The target is a response regulator transcription factor from Actinomycetota, possibly a single domain of it: MATARDDQVEVIRLGRLEVRPREFVAAVDGRALQRTVREFQLLTALARRRDRIVTRQELYTAVWQRPFRSHERSVDVYVKRLRRKLKEALPGSELIHTHYGFGYRLSPSVSQLFHTAATDR

The starting binder is an antibody Fv: VH: QVQLVQSGAEVKKPGSSVKVSCKASGGSLSNALVSWVRQAPGQGLEWMGGILPKYRASNYAQKFQGRVTITADESSAYMELSSLRSEDTAVYYCATDDGTGETGGFDYWGQGTLVTVSS VL: DIQMTQSPSTLSASVGDRVTITCRASQNINDYLAWYQQKPGKAPNLLIYKASTLQTGVPSRFSGSGSGTEFTLTISSLQPDDLATYYCQQGYDGFTFGQGTKVEVK

Predicted starting complex, target first:
């Protein structure tokens, strides 16, 4: 039985985007993404839940660590900011997807999956 | 073109359950947002809930939470409403956004299924 | 749940008139709003999504505007085929329809 340790490096790769939560690093093609602490925390929360739809309530609770209220808009504001910064770093790619009525999803676009390996299935 | 075909009309007694089916003809529901919307006679549209099978995600209107269950397989979606009351008499529609809910509107609708709840 | 309120509930207009229907949300829903047309005995038909984007095949006399809490559907020149009930629908958190606006001919 394998033992998990706190000193293990966590690396989350979504195409050309790399997130290292414990090192506070977000990078595209090895170049640091310009972002605030709150933007990084939201990106990390999405990356840890990659390829799944995450509600605004779940994202708010994970990042702000407070109960979500129905008029809360912080998640939307920071998603918009992250989208802009990711689009600047990866023109023509959409990494954060809106699922109307449900929430947000972080997934690599087809254009980010130019690696020739057939292992992503 | 995808067409949504629903099961036939039903007459139910109060306290029972109904299960309405919605089949995609010529296509698949696996990549769609599938929702159920009802309309009581002479009344407006009322969203009940929906699912995104690709992402195993569901969301339900608060009014129906605990009474409605929406499921889907590759070609069909199902809505089951329990503890029926006379005010549940309505036409029930399935409706889809085949862009996985990324377009924000329901562009395909089934023909509707009349469910009548009476003693 | 987010509440959607339409006004007016019923509207009488003549062919050729400019018709305006308003939809108000109980909270900010960004531009996550769709408009539908429903004729008696038929399923609803999507007209507009994302507040202002016209669905393919919908006549250009239909337009949508607004963001946040207040939205408008406009028919620039009412035609006989436009006699129907119109619904708005938010898609910010779950989905909620307005109560509908019935458009009738004078």
């Amino acid at each position: 039985m394998a033992t998990a340790r706190d000193d293990q490096v966590e690396v989350i790769r979504l195409g050309r985007l790399e997130v290292r939560p414990r090192e506070f690093v977000a990078a595209v093609d090895g170049r640091a993404l310009q972002r605030t602490v709150r933007e990084f925390q939201l990106l990390t929360a999405l990356a840890r839940r990659r390829d799944r739809i995450v509600t605004r309530q779940e994202l708010y609770t994970a990042v702000w660590q407070r109960p979500f209220r129905s008029h809360e808009r912080s998640v939307d504001v920071y998603v918009k900011r992250l989208r802009r910064k990711l689009k600047e770093a990866l023109p023509g790619s959409e990494l954060i997807h809106t699922h109307y009525g449900f929430g947000y999803r972080l997934s690599p676009s087809v254009s980010q999956l130019f690696h020739t390996a057939a292992t992503d299935r | 073109q995808v067409q949504l075909v629903q099961s036939g009309a039903e007459v139910k007694k109060p306290g029972s359950s109904v299960k309405v089916s919605c089949k995609a003809s010529g296509g698949s529901l696996s990549n769609a947002l599938v929702s159920w919307v009802r309309q009581a006679p002479g009344q407006g549209l009322e969203w009940m809930g929906g699912i995104l099978p690709k992402y195993r995600a569901s969301n339900y209107a608060q009014k129906f939470q605990g009474r409605v269950t929406i499921t889907a397989d590759e070609s069909s979606a199902y809505m089951e409403l329990s503890s029926l009351r006379s005010e549940d008499t309505a036409v029930y529609y399935c409706a889809t956004d085949d862009g996985t809910g990324e377009t924000g509107g329901f562009d395909y609708w089934g023909q509707g299924t009349l469910v009548t709840v009476s003693s | 749940d987010i509440q959607m309120t339409q006004s007016p509930s019923t509207l009488s207009a003549s062919v050729g008139d400019r018709v305006t229907i308003t939809c108000r949300a109980s909270q900010n829903i960004n531009d996550y709003l769709a408009w539908y047309q429903q004729k008696p005995g038929k399923a609803p038909n999507l007209l507009i999504y994302k507040a202002s984007t016209l669905q393919t095949g919908v006549p250009s006399r239909f337009s949508g505007s607004g963001s946040g809490t207040e939205f408008t559907l406009t028919i620039s020149s009412l035609q006989p085929d436009d006699l129907a009930t119109y619904y708005c629908q938010q898609g910010y958190d779950g989905f909620t329809f307005g109560q509908g606006t019935k458009v009738e001919v004078k």

Binder residues carry H: for the heavy chain or L: for the light, numbered sequentially along each chain, while target residues have no prefix. Every structure and binding outcome here is a computed prediction, not a laboratory measurement.

The site centers on the target's Y100–G101 loop and its flanking strands. The heavy chain meets I53, H97, H99, F102 and R105, both chains grip the loop, and the light chain reaches across to R56, S70, H71, R73 and D76. Each candidate is compared with the working design, the best so far, which is initially the starting Fv.

The first candidate changes E to D at position H:102. Against the target, it is predicted to perform on par with the working design and is not adopted. The shorter acid only grazes Y100, giving up a hydrogen bond to H97, packing on H99 and a salt bridge with R105. Neighboring backbone bonds from CDR-H3, the third heavy-chain binding loop, also disappear. The contacts do not explain why this costs so little.

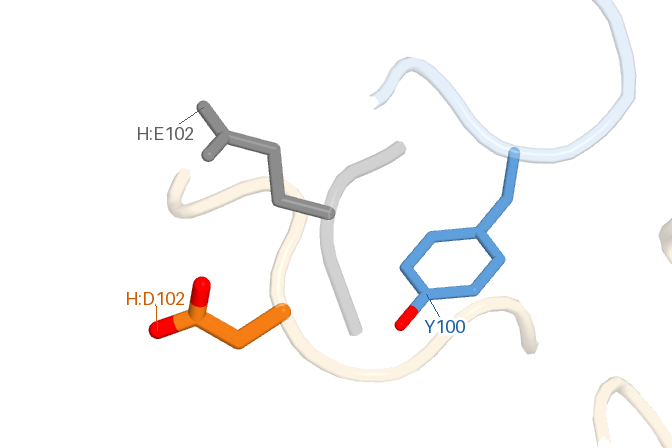
E to D at H:102 beside target Y100, with the old side chain overlaid in gray, the new one in orange and the target residue in blue. The close-ups each come from a single predicted structure, whose polar contacts are dashed; a bond that most other predictions lack is treated as absent in the text.

Next come G to L at H:50, Y to F at H:55 and T to E at H:100. The predicted verdict is strongly destabilizing for binding. Beforehand, H:G50 brushes F102, H:Y55 hydrogen-bonds to R105 and the H:T100 backbone bonds to H99. No reliable pose emerges afterward, so the cause stays open.

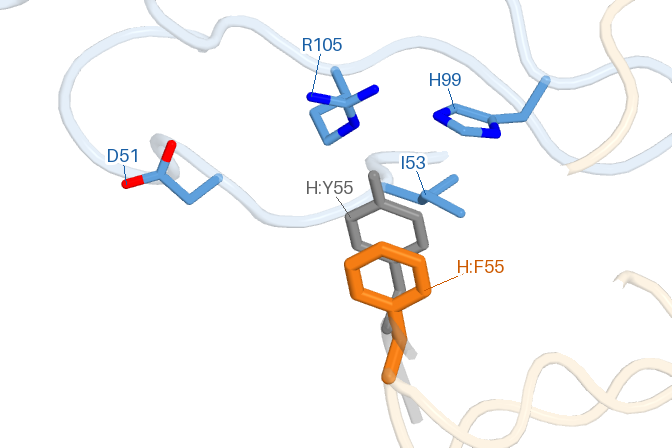
Y to F at H:55, laid onto the earlier pose, with target D51, I53, H99 and R105.

With T to F at H:100, E to I at H:102 and Y to F at L:92, modelled engagement fades sharply. The edits remove polar groups that bond to H97, R105 and D76. That may matter, but the complex is too uncertain to interpret.

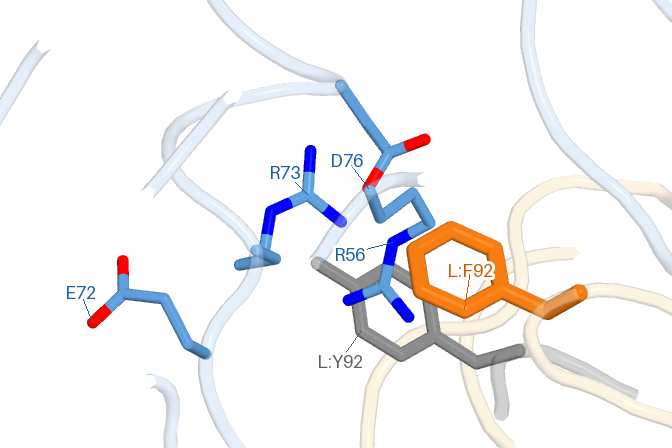
Y to F at L:92, with target R56, E72, R73 and D76.

Another candidate combines Y to F at L:92, D to E at L:93 and G to R at L:94. It is predicted to perform worse than the working design. L:F92 still lies against R56 and D76 but has no hydroxyl to bond to D76. The other edited positions keep their contacts with G101, while CDR-H3 loses hydrogen bonds. The missing hydroxyl is a plausible contributor, though it is not tested alone.

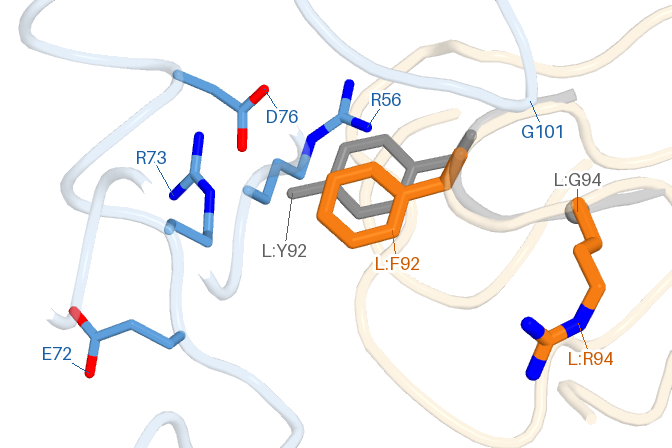
Y to F at L:92 and G to R at L:94, with target R56, D76 and G101.

Changing G to I at position H:101 is computed to destabilize binding. Glycine pairs its backbone with that of Y100, whereas isoleucine finds no lasting contact, and its neighbors lose contacts with H97 and H99. A bulkier residue probably suits this loop's shape less well than flexible glycine.

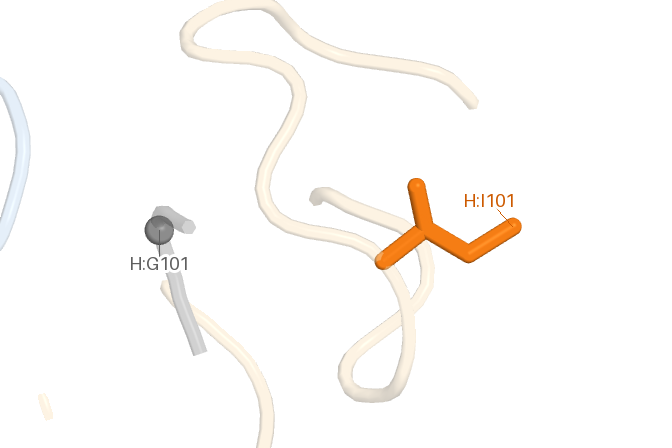
G to I at H:101, with the old binder laid onto the new pose.

With Y to Q at H:55, Q to N at L:27 and F to L at L:95, predicted engagement falls steeply. The edits remove aromatic rings lying against I53, H99 and R105 (H:55) and against Y100 and G101 (L:95), and shorten the amide that reaches the S70 backbone. Without a dependable new pose, their effects cannot be traced.

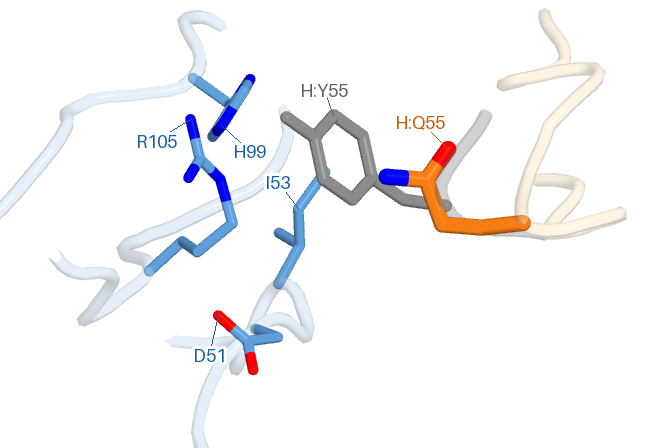
Y to Q at H:55, laid onto the earlier pose, with target D51, I53, H99 and R105.

The candidate with N to D at position H:59 is predicted to perform worse than the working design. Packing against F102 survives, but the hydrogen bond to the G101 backbone goes, as do hydrogen bonds from CDR-H3. Asparagine's side chain can donate a hydrogen bond and aspartate's cannot, which suggests that this spot needs a well-placed donor.

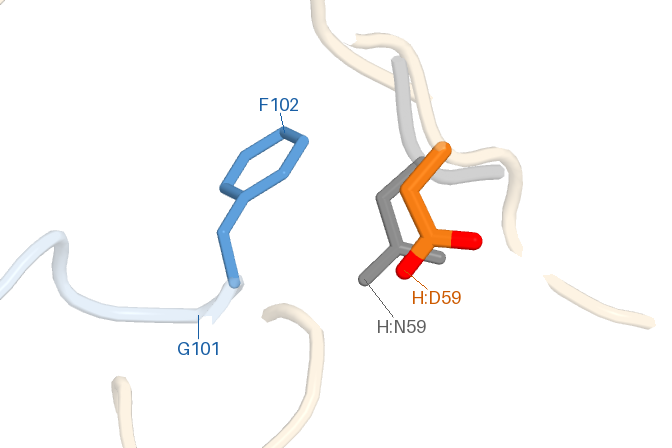
N to D at H:59, with the old binder overlaid, beside target G101 and F102.

Next are A to H at H:57, N to H at H:59 and G to E at H:101. The computed verdict is destabilizing. H:H57 adds contact with I53, and H:E101 lies against H99 and forms a salt bridge with R105. However, H:59 no longer bonds to G101, H:101 loses its backbone pairing with Y100, and H:E102 lets go of H97 and H99. The new contacts apparently do not repay these losses.

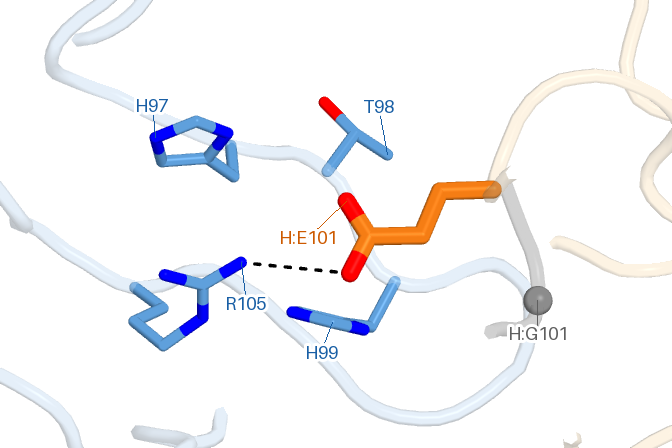
G to E at H:101, with the old binder overlaid, beside target H97, T98, H99 and R105.

With Y to F at H:55, E to S at H:102 and K to W at L:50, modelled engagement fades. The tryptophan gains a hydrogen bond to Y100, but H:F55 cannot hydrogen-bond to R105 and H:S102 holds no stable contact. CDR-H3 backbone bonds and the L:N30 bond to R73 also go. Removing both polar partners of R105 together may be part of the cost.

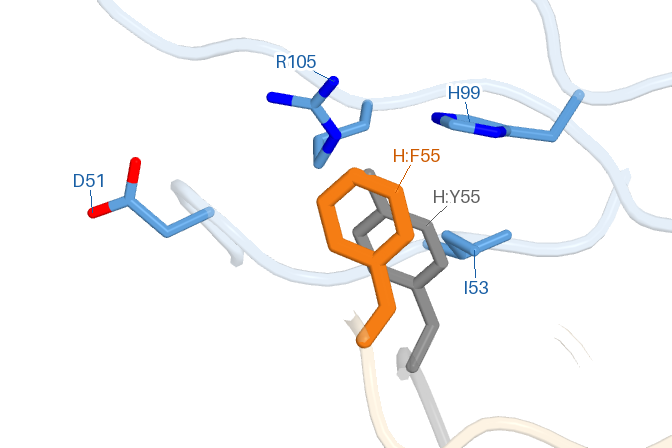
Y to F at H:55, with target D51, I53, H99 and R105.

The candidate with Y to F at position L:32 is predicted to perform better, and it becomes the working design. Either ring rests against T98 and Y100, and the only new contact is H:E102 packing against H97. The ring seems sufficient here, perhaps because a hydroxyl without a target partner is costly to bury.

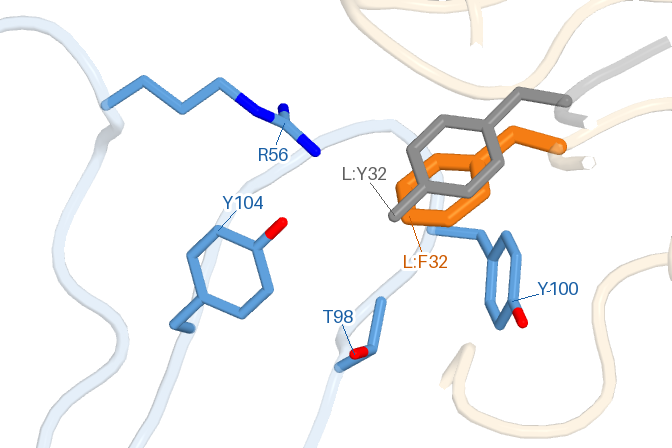
Y to F at L:32, with target R56, T98, Y100 and Y104.

Then come L to V at H:52, A to I at H:57 and G to N at L:91. The predicted verdict is stabilizing, and all three are carried forward. In the preceding design, H:52 and H:57 touch only F102, and now both also reach I53. L:N91 keeps the backbone bond to G101 and adds packing against Y100, while L:F95 gains F102. A fuller hydrophobic fit may outweigh the hydrogen bonds that CDR-H3 loses, though no single edit can be credited.

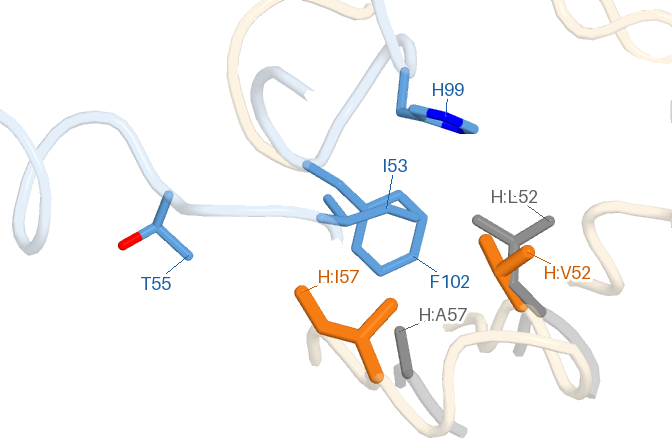
L to V at H:52 and A to I at H:57, with target I53, T55, H99 and F102.

With D to E at H:98, T to N at H:100 and N to D at L:30, modelled engagement intensifies, and this becomes the working design. L:30 trades a hydrogen bond to R73 for salt bridges with R73 and K80, which plausibly offset the like charge of nearby D76. H:N100 restores the backbone bond to H99, and its neighbors regain their bonds to Y100 and H97. H:98 has no persistent target contact before or after. Either region could account for the gain.

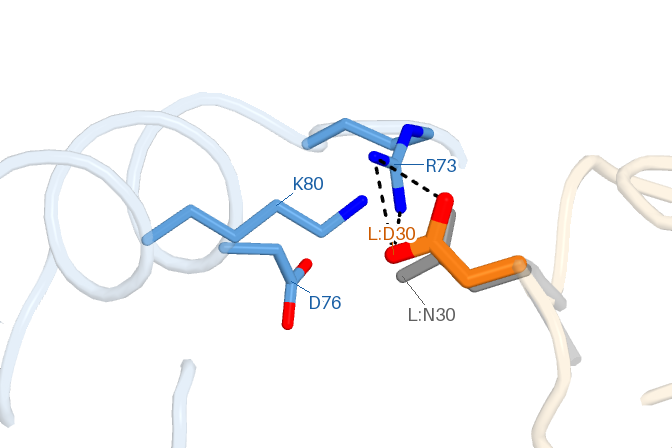
N to D at L:30, with target R73, D76 and K80.

The candidate with L to I at position H:33 is predicted to perform worse than the working design. Both isomers lie against F102, so the contacts do not explain the difference. Branching nearer the backbone may fit less comfortably.

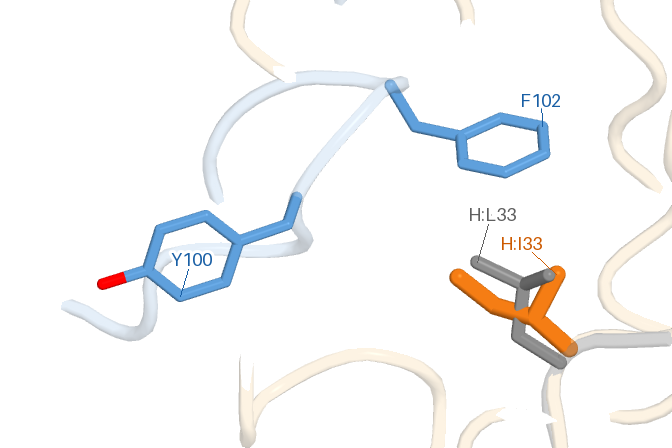
L to I at H:33, with target Y100 and F102.

Next come Y to F at H:55, I to M at H:57 and G to K at L:94. The computed verdict is neutral, and the working design stays. Both heavy-chain positions retain their packing, and L:K94 keeps the backbone bond to G101. The hydrogen bonds from H:55 to R105 and from H:N59 to G101 vanish, so neither appears indispensable in this setting.

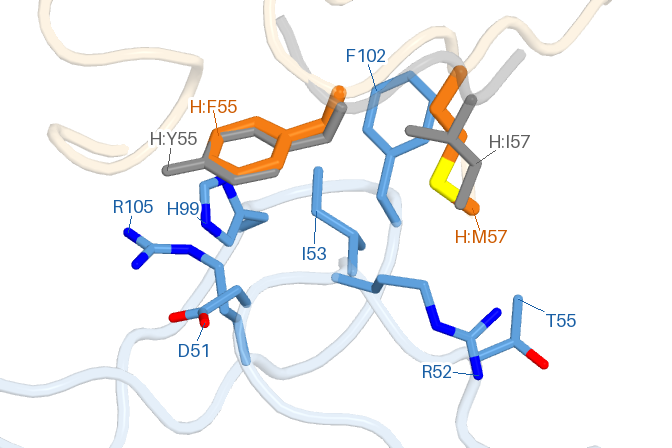
Y to F at H:55 and I to M at H:57, with target D51, I53, H99, F102 and R105.

With Y to S at H:55, Q to F at L:27 and Y to G at L:92, predicted engagement fades sharply. H:S55 keeps I53 but loses D51, H99 and R105. L:F27 still touches H71 without bonding to S70, and L:G92 retains only its backbone bond to R56, losing its side-chain hold on R56 and D76. Stripping away both tyrosine rings is a likely cause, although the edits are not separated.

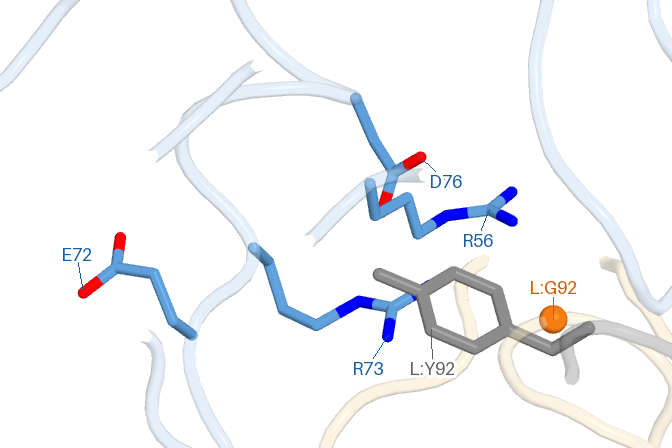
Y to G at L:92, with target R56, E72, R73 and D76.

The best design overall carries H:V52, H:I57, H:E98, H:N100, L:D30, L:F32 and L:N91, and is predicted to bind far better than the start, with a confidently modelled interface: VH: QVQLVQSGAEVKKPGSSVKVSCKASGGSLSNALVSWVRQAPGQGLEWMGGIVPKYRISNYAQKFQGRVTITADESSAYMELSSLRSEDTAVYYCATDEGNGETGGFDYWGQGTLVTVSS VL: DIQMTQSPSTLSASVGDRVTITCRASQNIDDFLAWYQQKPGKAPNLLIYKASTLQTGVPSRFSGSGSGTEFTLTISSLQPDDLATYYCQQNYDGFTFGQGTKVEVK

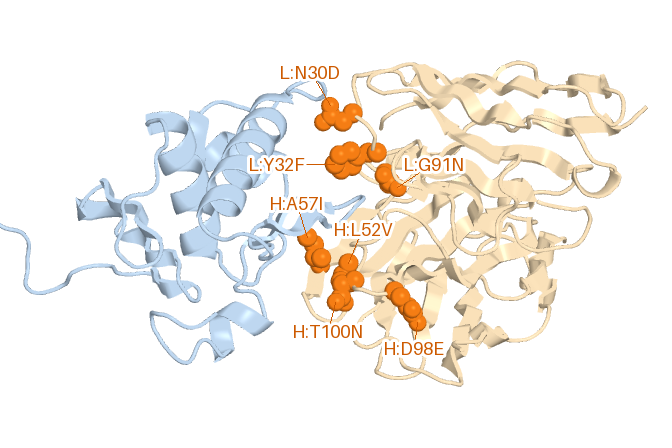
The whole final complex, with the target in pale blue, the binder in pale orange and the side chains that differ from the start as orange spheres.

The predictions favor a binder that holds the Y100–G101 loop through backbone bonds from H:G101, L:91 and L:94 and surrounds it with the rings of L:F32 and L:F95. Over I53 and F102 they favor aliphatic side chains, namely H:L33, H:V52 and H:I57, with asparagine alongside at H:59. Toward the edges they favor an aromatic ring at H:55, tyrosine at L:92 against R56 and D76, and an acid at L:30 facing R73 and K80. H:E102 pairs with R105, although aspartate there fares about as well. Several of these preferences rest on grouped edits and remain tentative. The predictions argue against replacing glycine at H:101, placing aspartate at H:59 or isoleucine at H:33, and, less certainly, removing the rings at H:55, L:92 and L:95.